Designing a minibinder against a DUF1850 protein

The target was a DUF1850 domain-containing protein from Bacillaceae, possibly a single domain of it. Its binding site was a patch of strands and loops, and the binder was an 86-residue miniprotein.

Target sequence: MQIYLPYNDTVFWEEKIQPHDTFYHEYLHSVELSPVREYFTVDEEFRMIATESWTKSFGAGLPYETKDHFEIVDGFFVIQDHRELEYLNILPSHLYPHSFYFGEESIDLSGELSGERIRIQVVHHE

Starting binder: GVEIKTFNSVKEFLEELDEYLEDFPRIVEEVKGLDSDEDIHEAMVRVLREEYGSPLSSKLIPYLGPDGTLEVYIPKDGKVVLQIQN

The two are predicted to dock like this:
């Protein structure tokens, strides 16, 4: 799995990932000023799957229109989903803290990559 | 539901947004000539706080997504979202 900078054609960070491994990122919502957390998994074909969204409220830009139900965990609204992604597109800003987590790894995207277009993606080497 | 309108350029986005900003004349002035989603978002939030008392107006909600995409939510009888496709 990579953090890739498409405008620089550079791999900033890379680690091995296996099917059923999970990762997430957390960012400050620019309107609600509350944490948003999005969880992902990798399937047997090494496709990224968005699985859960954790929010403090149902603000602008958050999934709320098509959901049948949600759970409340530790003060978060937790919404289950199953959406395939090619990559996660991020433009970190130091104005809105944004971090990435995989296993024991944590990366401060807004601190290290503010203003840089990045893609979090799974690359399958044959 | 939600009506989503997507624009391929800042110019087209601002032309459509202008219809909704006639009640917010200072916002029109401050975003004129800006060409990035982040700069437009910052200007909208600043004007809403200074002139209208809140960045979370019931009439206009500027949201900057984690991918740098500006979305402007216009709460009415039916939600309208204006966004720029980059």
């Amino acid at each position: 799995m990579q953090i890739y900078l498409p405008y620089n054609d550079t791999v900033f960070w890379e680690e091995k990932i296996q099917p059923h491994d999970t990762f997430y990122h957390e960012y400050l919502h620019s309107v609600e000023l509350s944490p948003v957390r999005e969880y992902f998994t990798v399937d047997e074909e090494f496709r990224m799957i968005a699985t859960e969204s954790w929010t403090k409220s149902f603000g602008a830009g958050l999934p709320y229109e098509t959901k049948d139900h949600f759970e409340i965990v530790d003060g978060f609204f937790v919404i289950q989903d199953h959406r395939e992604l090619e990559y996660l597109n991020i433009l970190p800003s130091h104005l809105y803290p944004h971090s990435f987590y995989f296993g024991e790894e944590s990366i401060d995207l807004s601190g290290e990559l503010s203003g840089e277009r990045i893609r979090i993606q799974v690359v399958h080497h044959e | 539901g939600v009506e989503i309108k997507t624009f391929n350029s800042v110019k087209e986005f601002l032309e459509e947004l202008d219809e909704y900003l006639e009640d917010f004349p200072r916002i029109v002035e401050e975003v004129k000539g800006l060409d990035s989603d982040e700069d437009i978002h910052e200007a909208m939030v600043r004007v809403l706080r200074e002139e209208y008392g809140s960045p979370l107006s019931s009439k206009l909600i500027p949201y900057l997504g984690p991918d740098g995409t500006l979305e402007v939510y216009i709460p009415k009888d039916g939600k309208v979202v204006l966004q720029i496709q980059n």

At the start, the binder's third helix reached target S30, S93 and Y96. Its second strand and neighbouring residues lay across target H29, V31, A60 and G61, while the loop after that strand met Y27, N89, L91 and R117.

All structures and outcomes here are model predictions, and experiments might show otherwise. Each trial made swaps in the binder and was compared with the parent sequence, the best design up to that point.

1. With V45->M and E71->Q, predicted binding was improved. In the third helix, V45 had made no lasting contact, whereas the longer methionine brushed target S30 and V31. Position 71, in the third strand, grazed target G61 before and after. Added reach or the lost charge may have helped, and both swaps were carried forward.

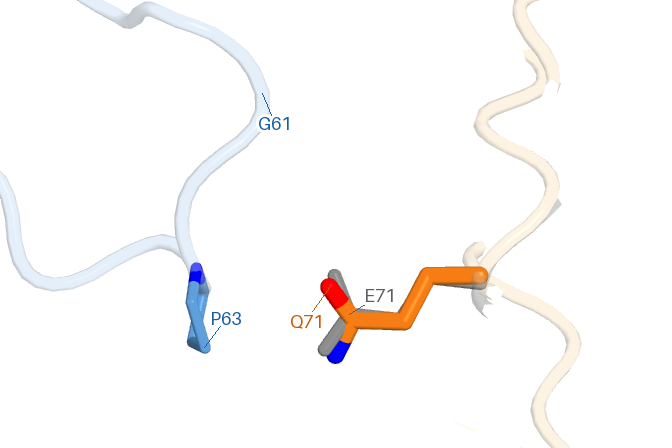
E71->Q near target G61 and P63, with the old side chain gray, the new one orange and target residues blue. Here and below, any dashes link polar atoms that lie close in one sampled model; only those that persist from model to model count as bonds in the text.

2. E38->S with R49->F lowered computed binding. Both lay in the third helix, where E38 had hydrogen-bonded to target S93 and rested against L95. The short serine held neither contact here, and binder L64 also lost target Y96. Position 49 was off the interface in both forms. The parent sequence was kept.

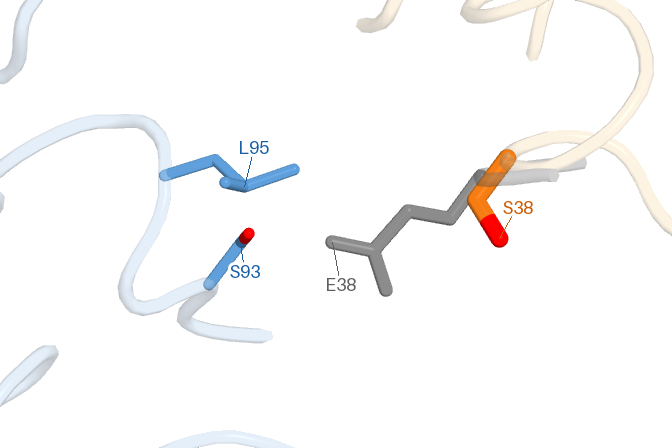
E38->S beside target S93 and L95.

3. E38->K and H41->Q made the design far less likely to bind, by the model. H41 had nestled against target S30 and Y96, hydrogen-bonding to the latter. The variant could not be placed reliably, but removing that ring while reversing the charge at 38 plausibly weakened the helix's hold.

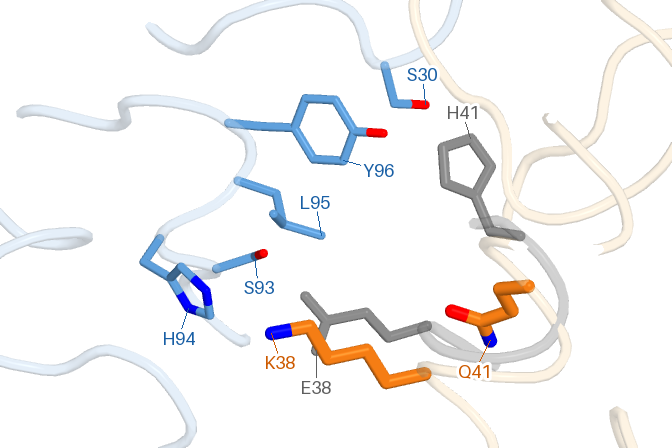
H41->Q and E38->K laid onto the parent's pose, near target S30, S93, L95 and Y96.

4. After E38->Y and G68->W, computed binding fell sharply. No dependable binding arrangement emerged. Tyrosine replaced the carboxylate facing target S93, and tryptophan put a large ring in the third strand where glycine had just skimmed target L91, so crowding was one possible cause.

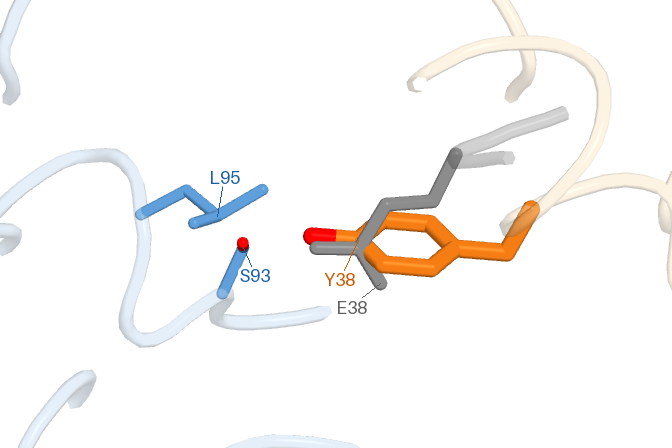
E38->Y laid onto the parent's pose, beside target S93 and L95.

5. The variant with V2->I and L64->D was expected to be a much weaker binder. V2 had touched target Y64. Binder L64, in the second strand, had hydrogen-bonded through its backbone to target S30 and leaned on Y96. Placement became uncertain, perhaps because a charged aspartate suited that aromatic neighbour poorly.

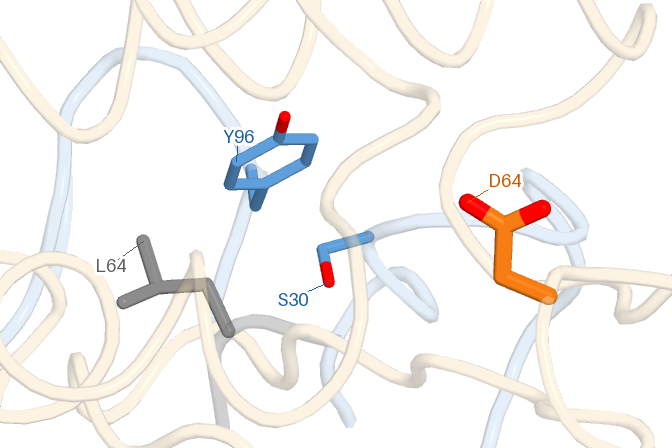
L64->D laid onto the parent's pose, near target S30 and Y96.

6. Y63->Q together with G68->D greatly reduced predicted binding. The ring of binder Y63, in the second strand, had covered target H29, V31 and G61. Glutamine offered no such flat surface, and aspartate added charge near target L91. Either could explain why the model found no convincing fit.

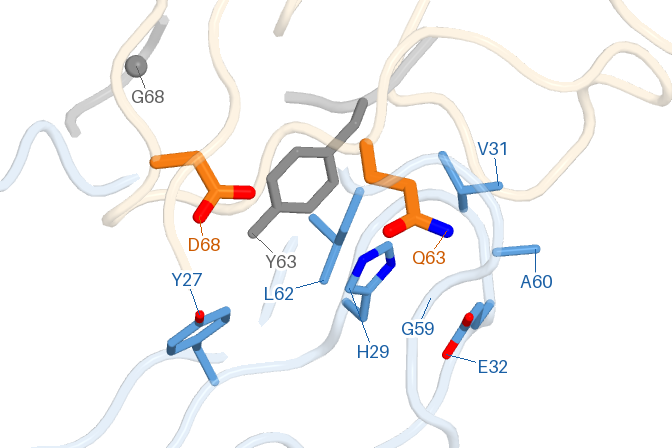
Y63->Q and G68->D, with target Y27, H29, V31 and A60 among the residues drawn.

7. Given Y63->L and Q71->R, the design was less likely to bind, by the model. Leucine kept target H29 and V31 but lost G61, which position 71 also stopped touching. The binder shifted, and its E38 settled against target S93. Leucine seemed only a partial substitute for the ring, though arginine may have contributed.

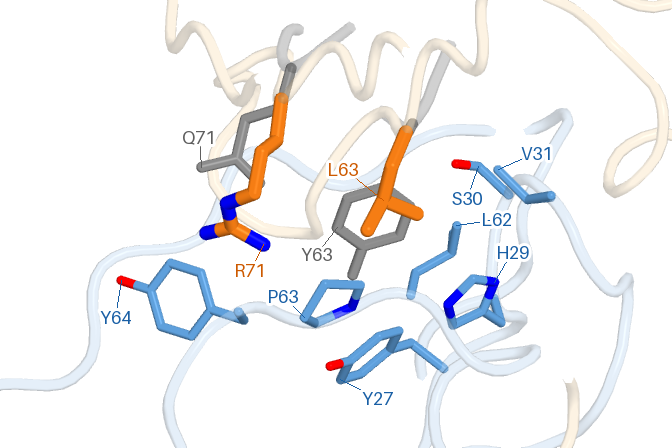
Y63->L and Q71->R, with target H29, V31, P63 and Y64 among the residues drawn.

8. For V2->A with D67->M, computed binding went far down. The complex was too uncertain to read contacts from. Alanine shortened the side chain that had met target Y64. D67 had hydrogen-bonded to target R117 through its backbone, but its negative charge may also have suited that arginine, or helped shape the binder's loop.

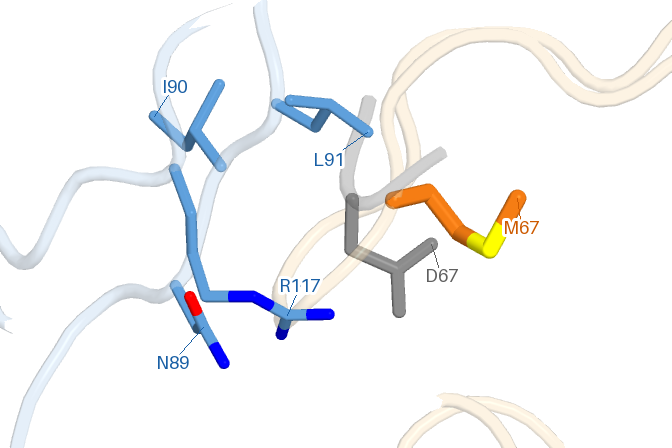
D67->M near target N89, I90, L91 and R117.

9. Y63->Q and Y73->N gave a design expected to be a far weaker binder. Y73, in the third strand, had hydrogen-bonded to the backbone of target G61, beside the surface covered by binder Y63. Two smaller amides probably could not fill that space, and no trustworthy placement was found.

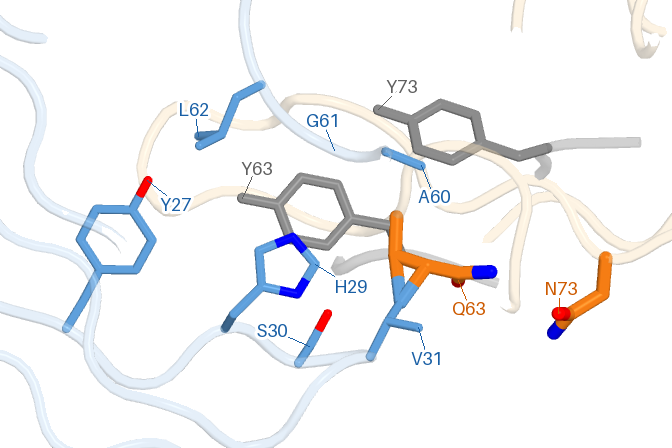
Y63->Q and Y73->N near target H29, V31, A60 and G61.

10. With S57->E and I84->L, computed binding went up. Neither position, one in a loop and the other in the fourth strand, made lasting contact with the target before or after. The contacts did not explain the gain. Both swaps joined the parent sequence.

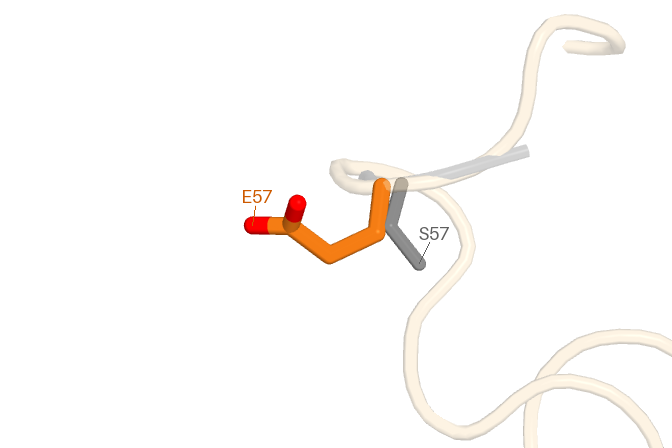
S57->E, with no target residue close enough to be drawn.

11. P62->L and L64->Y left predicted binding greatly reduced. Both second-strand positions kept their partners: 62 still grazed target S30 and V31, and 64 retained its backbone bond to S30 and its contact with Y96. However, the binder moved and its H41 lost target S30. Extra bulk or the loss of proline's rigidity may have disturbed the fit.

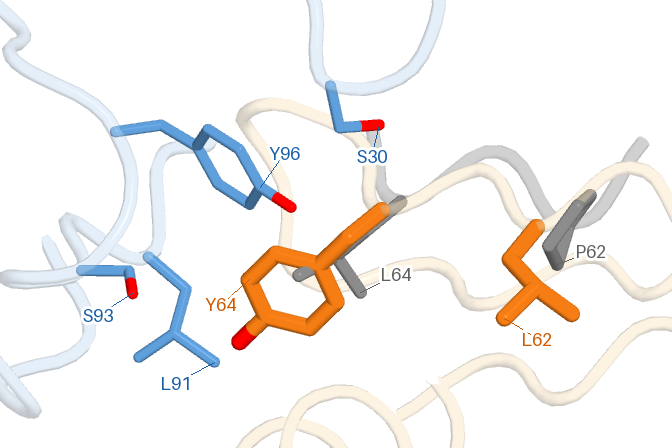
L64->Y and P62->L near target S30, L91, S93 and Y96.

12. E42->L and V80->I made the design more likely to bind, by the model. Position 42, in the third helix, lay against target L95 before and after, but now offered it a nonpolar partner, plausibly a better match than glutamate. Position 80, in the fourth strand, stayed off the interface. Neither was tested alone, and both were carried forward.

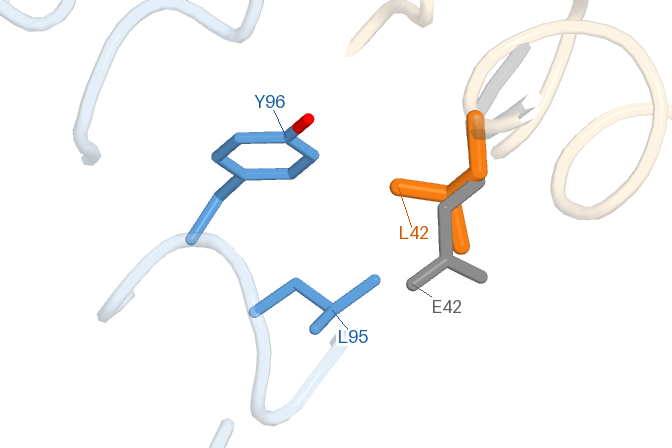
E42->L beside target L95 and Y96.

13. Predicted binding dropped steeply with L64->Q and D67->F. The model could not settle on how the proteins met. A polar amide had replaced the leucine against target Y96, and a bulky, uncharged ring had replaced the aspartate near target R117. Either mismatch might have been responsible.

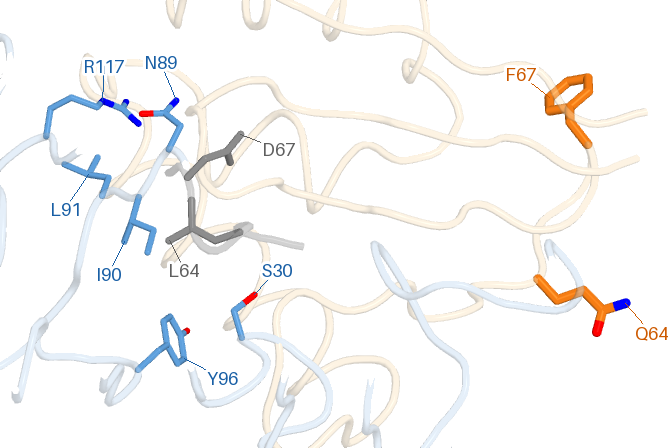
L64->Q and D67->F laid onto the parent's pose, near target S30, Y96 and R117.

14. Y63->F with P66->D was expected to be a much weaker binder. Phenylalanine preserved the ring that had covered target H29, V31, A60 and G61, dropping only the hydroxyl. P66 had rested on target Y27 and formed a backbone-to-backbone hydrogen bond with L91. The variant's position was unresolved, possibly because aspartate loosened that loop.

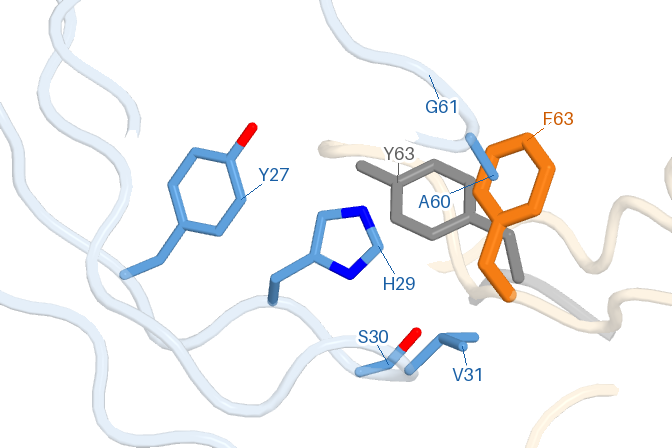
Y63->F laid onto the parent's pose, near target H29, V31, A60 and G61.

15. Under L56->Y and D67->S, computed binding went down sharply. Loop residue L56 had sat against target V31 and E32, but tyrosine held neither. Serine preserved the backbone bond to target R117. Elsewhere, binder Y63 lost target A60 and G61, and Y73 lost A60, suggesting that the disturbance had spread.

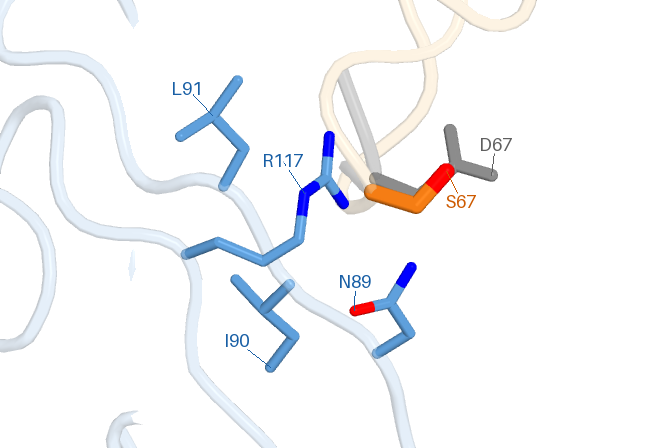
D67->S near target N89, I90, L91 and R117.

16. With E38->Y and L56->N, predicted binding was reduced. Tyrosine kept target L95 but lost the hydrogen bond to S93, while asparagine lost target V31 and only grazed E32. Since this variant tolerated Y38 better, G68->W probably contributed to the larger drop in trial 4, although the parent sequences differed.

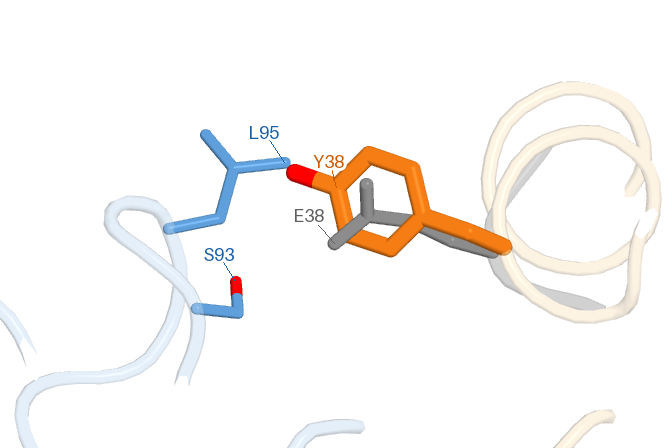
E38->Y beside target S93 and L95.

17. H41->L and D67->F left the design far less likely to bind, by the model. Leucine could not reproduce histidine's hydrogen bond to target Y96, and phenylalanine again removed the charge near target R117. With no credible placement, their effects could not be separated.

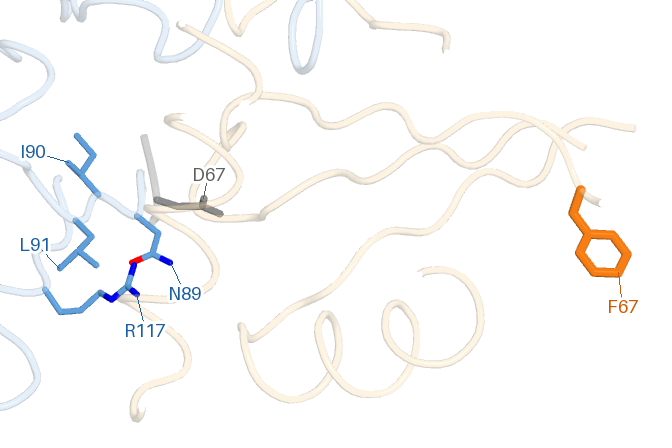
D67->F laid onto the parent's pose, near target N89, L91 and R117.

18. Y63->F and P66->M brought computed binding far down. F63 kept target H29, A60 and G61 but lost V31. Methionine retained target Y27 and the backbone bond to L91, and also reached H25 and I90. A wider footprint did not ensure a better prediction, and the missing hydroxyl or proline's rigidity may have mattered more.

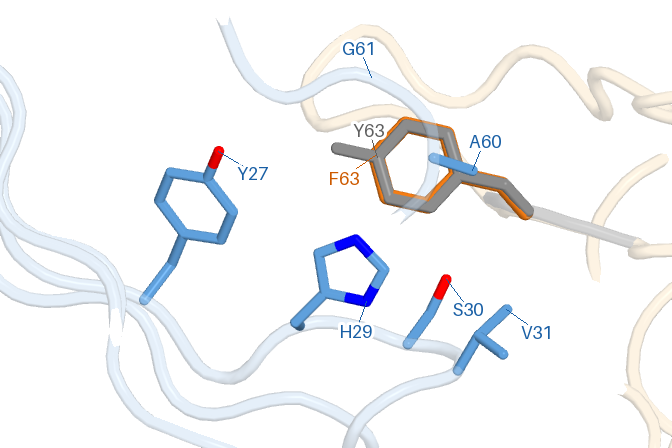
Y63->F near target H29, V31, A60 and G61.

19. E38->S with P55->K greatly reduced predicted binding. Unlike in trial 2, serine hydrogen-bonded to target S93 and touched L95 and Y96. In the loop, however, lysine gave up proline's contact with target V31, and binder L56 lost V31 and E32. That pointed toward the loop as the cause, without isolating it.

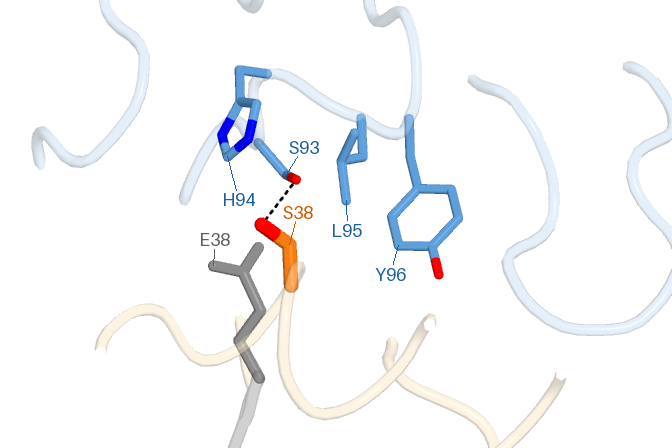
E38->S near target S93, H94, L95 and Y96.

The best design was the one from trial 12, carrying E42->L, V45->M, S57->E, E71->Q, V80->I and I84->L. It was expected to be a far stronger binder than the start, and its interface was modelled with confidence.

Final binder: GVEIKTFNSVKEFLEELDEYLEDFPRIVEEVKGLDSDEDIHLAMMRVLREEYGSPLESKLIPYLGPDGTLQVYIPKDGKIVLQLQN

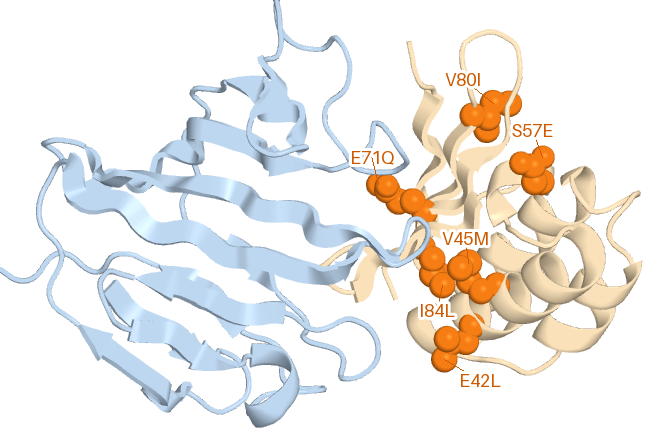
The final complex, with the target pale blue, the binder pale orange and the side chains that differ from the start as orange spheres.

Because swaps came in pairs, the preferences at single positions remain inferences. The predictions favor surrounding target V31 with nonpolar side chains, supplied by binder M45, P55, L56, I61 and Y63. They favor tyrosines at binder 63 and 73 over target A60 and G61, with Y73 hydrogen-bonding to the G61 backbone. In the helix, they favor glutamate at 38 for target S93, histidine at 41 for S30 and Y96, and leucine at 42 for L95. Binder L64, P66 and D67 provide backbone hydrogen bonds to target S30, L91 and R117, and their side chains appear to matter too: a moderate-sized hydrophobe by Y96, a rigid proline by Y27 and an acid near R117.

The predictions argue against polar or aromatic replacements at binder 56 and 64, lysine at 55, and bulk or charge at 68. They also discourage replacing E38, H41, Y63, P66 or D67, since every pair that did so fared worse. What they favor is preserving that core and refining the positions around it.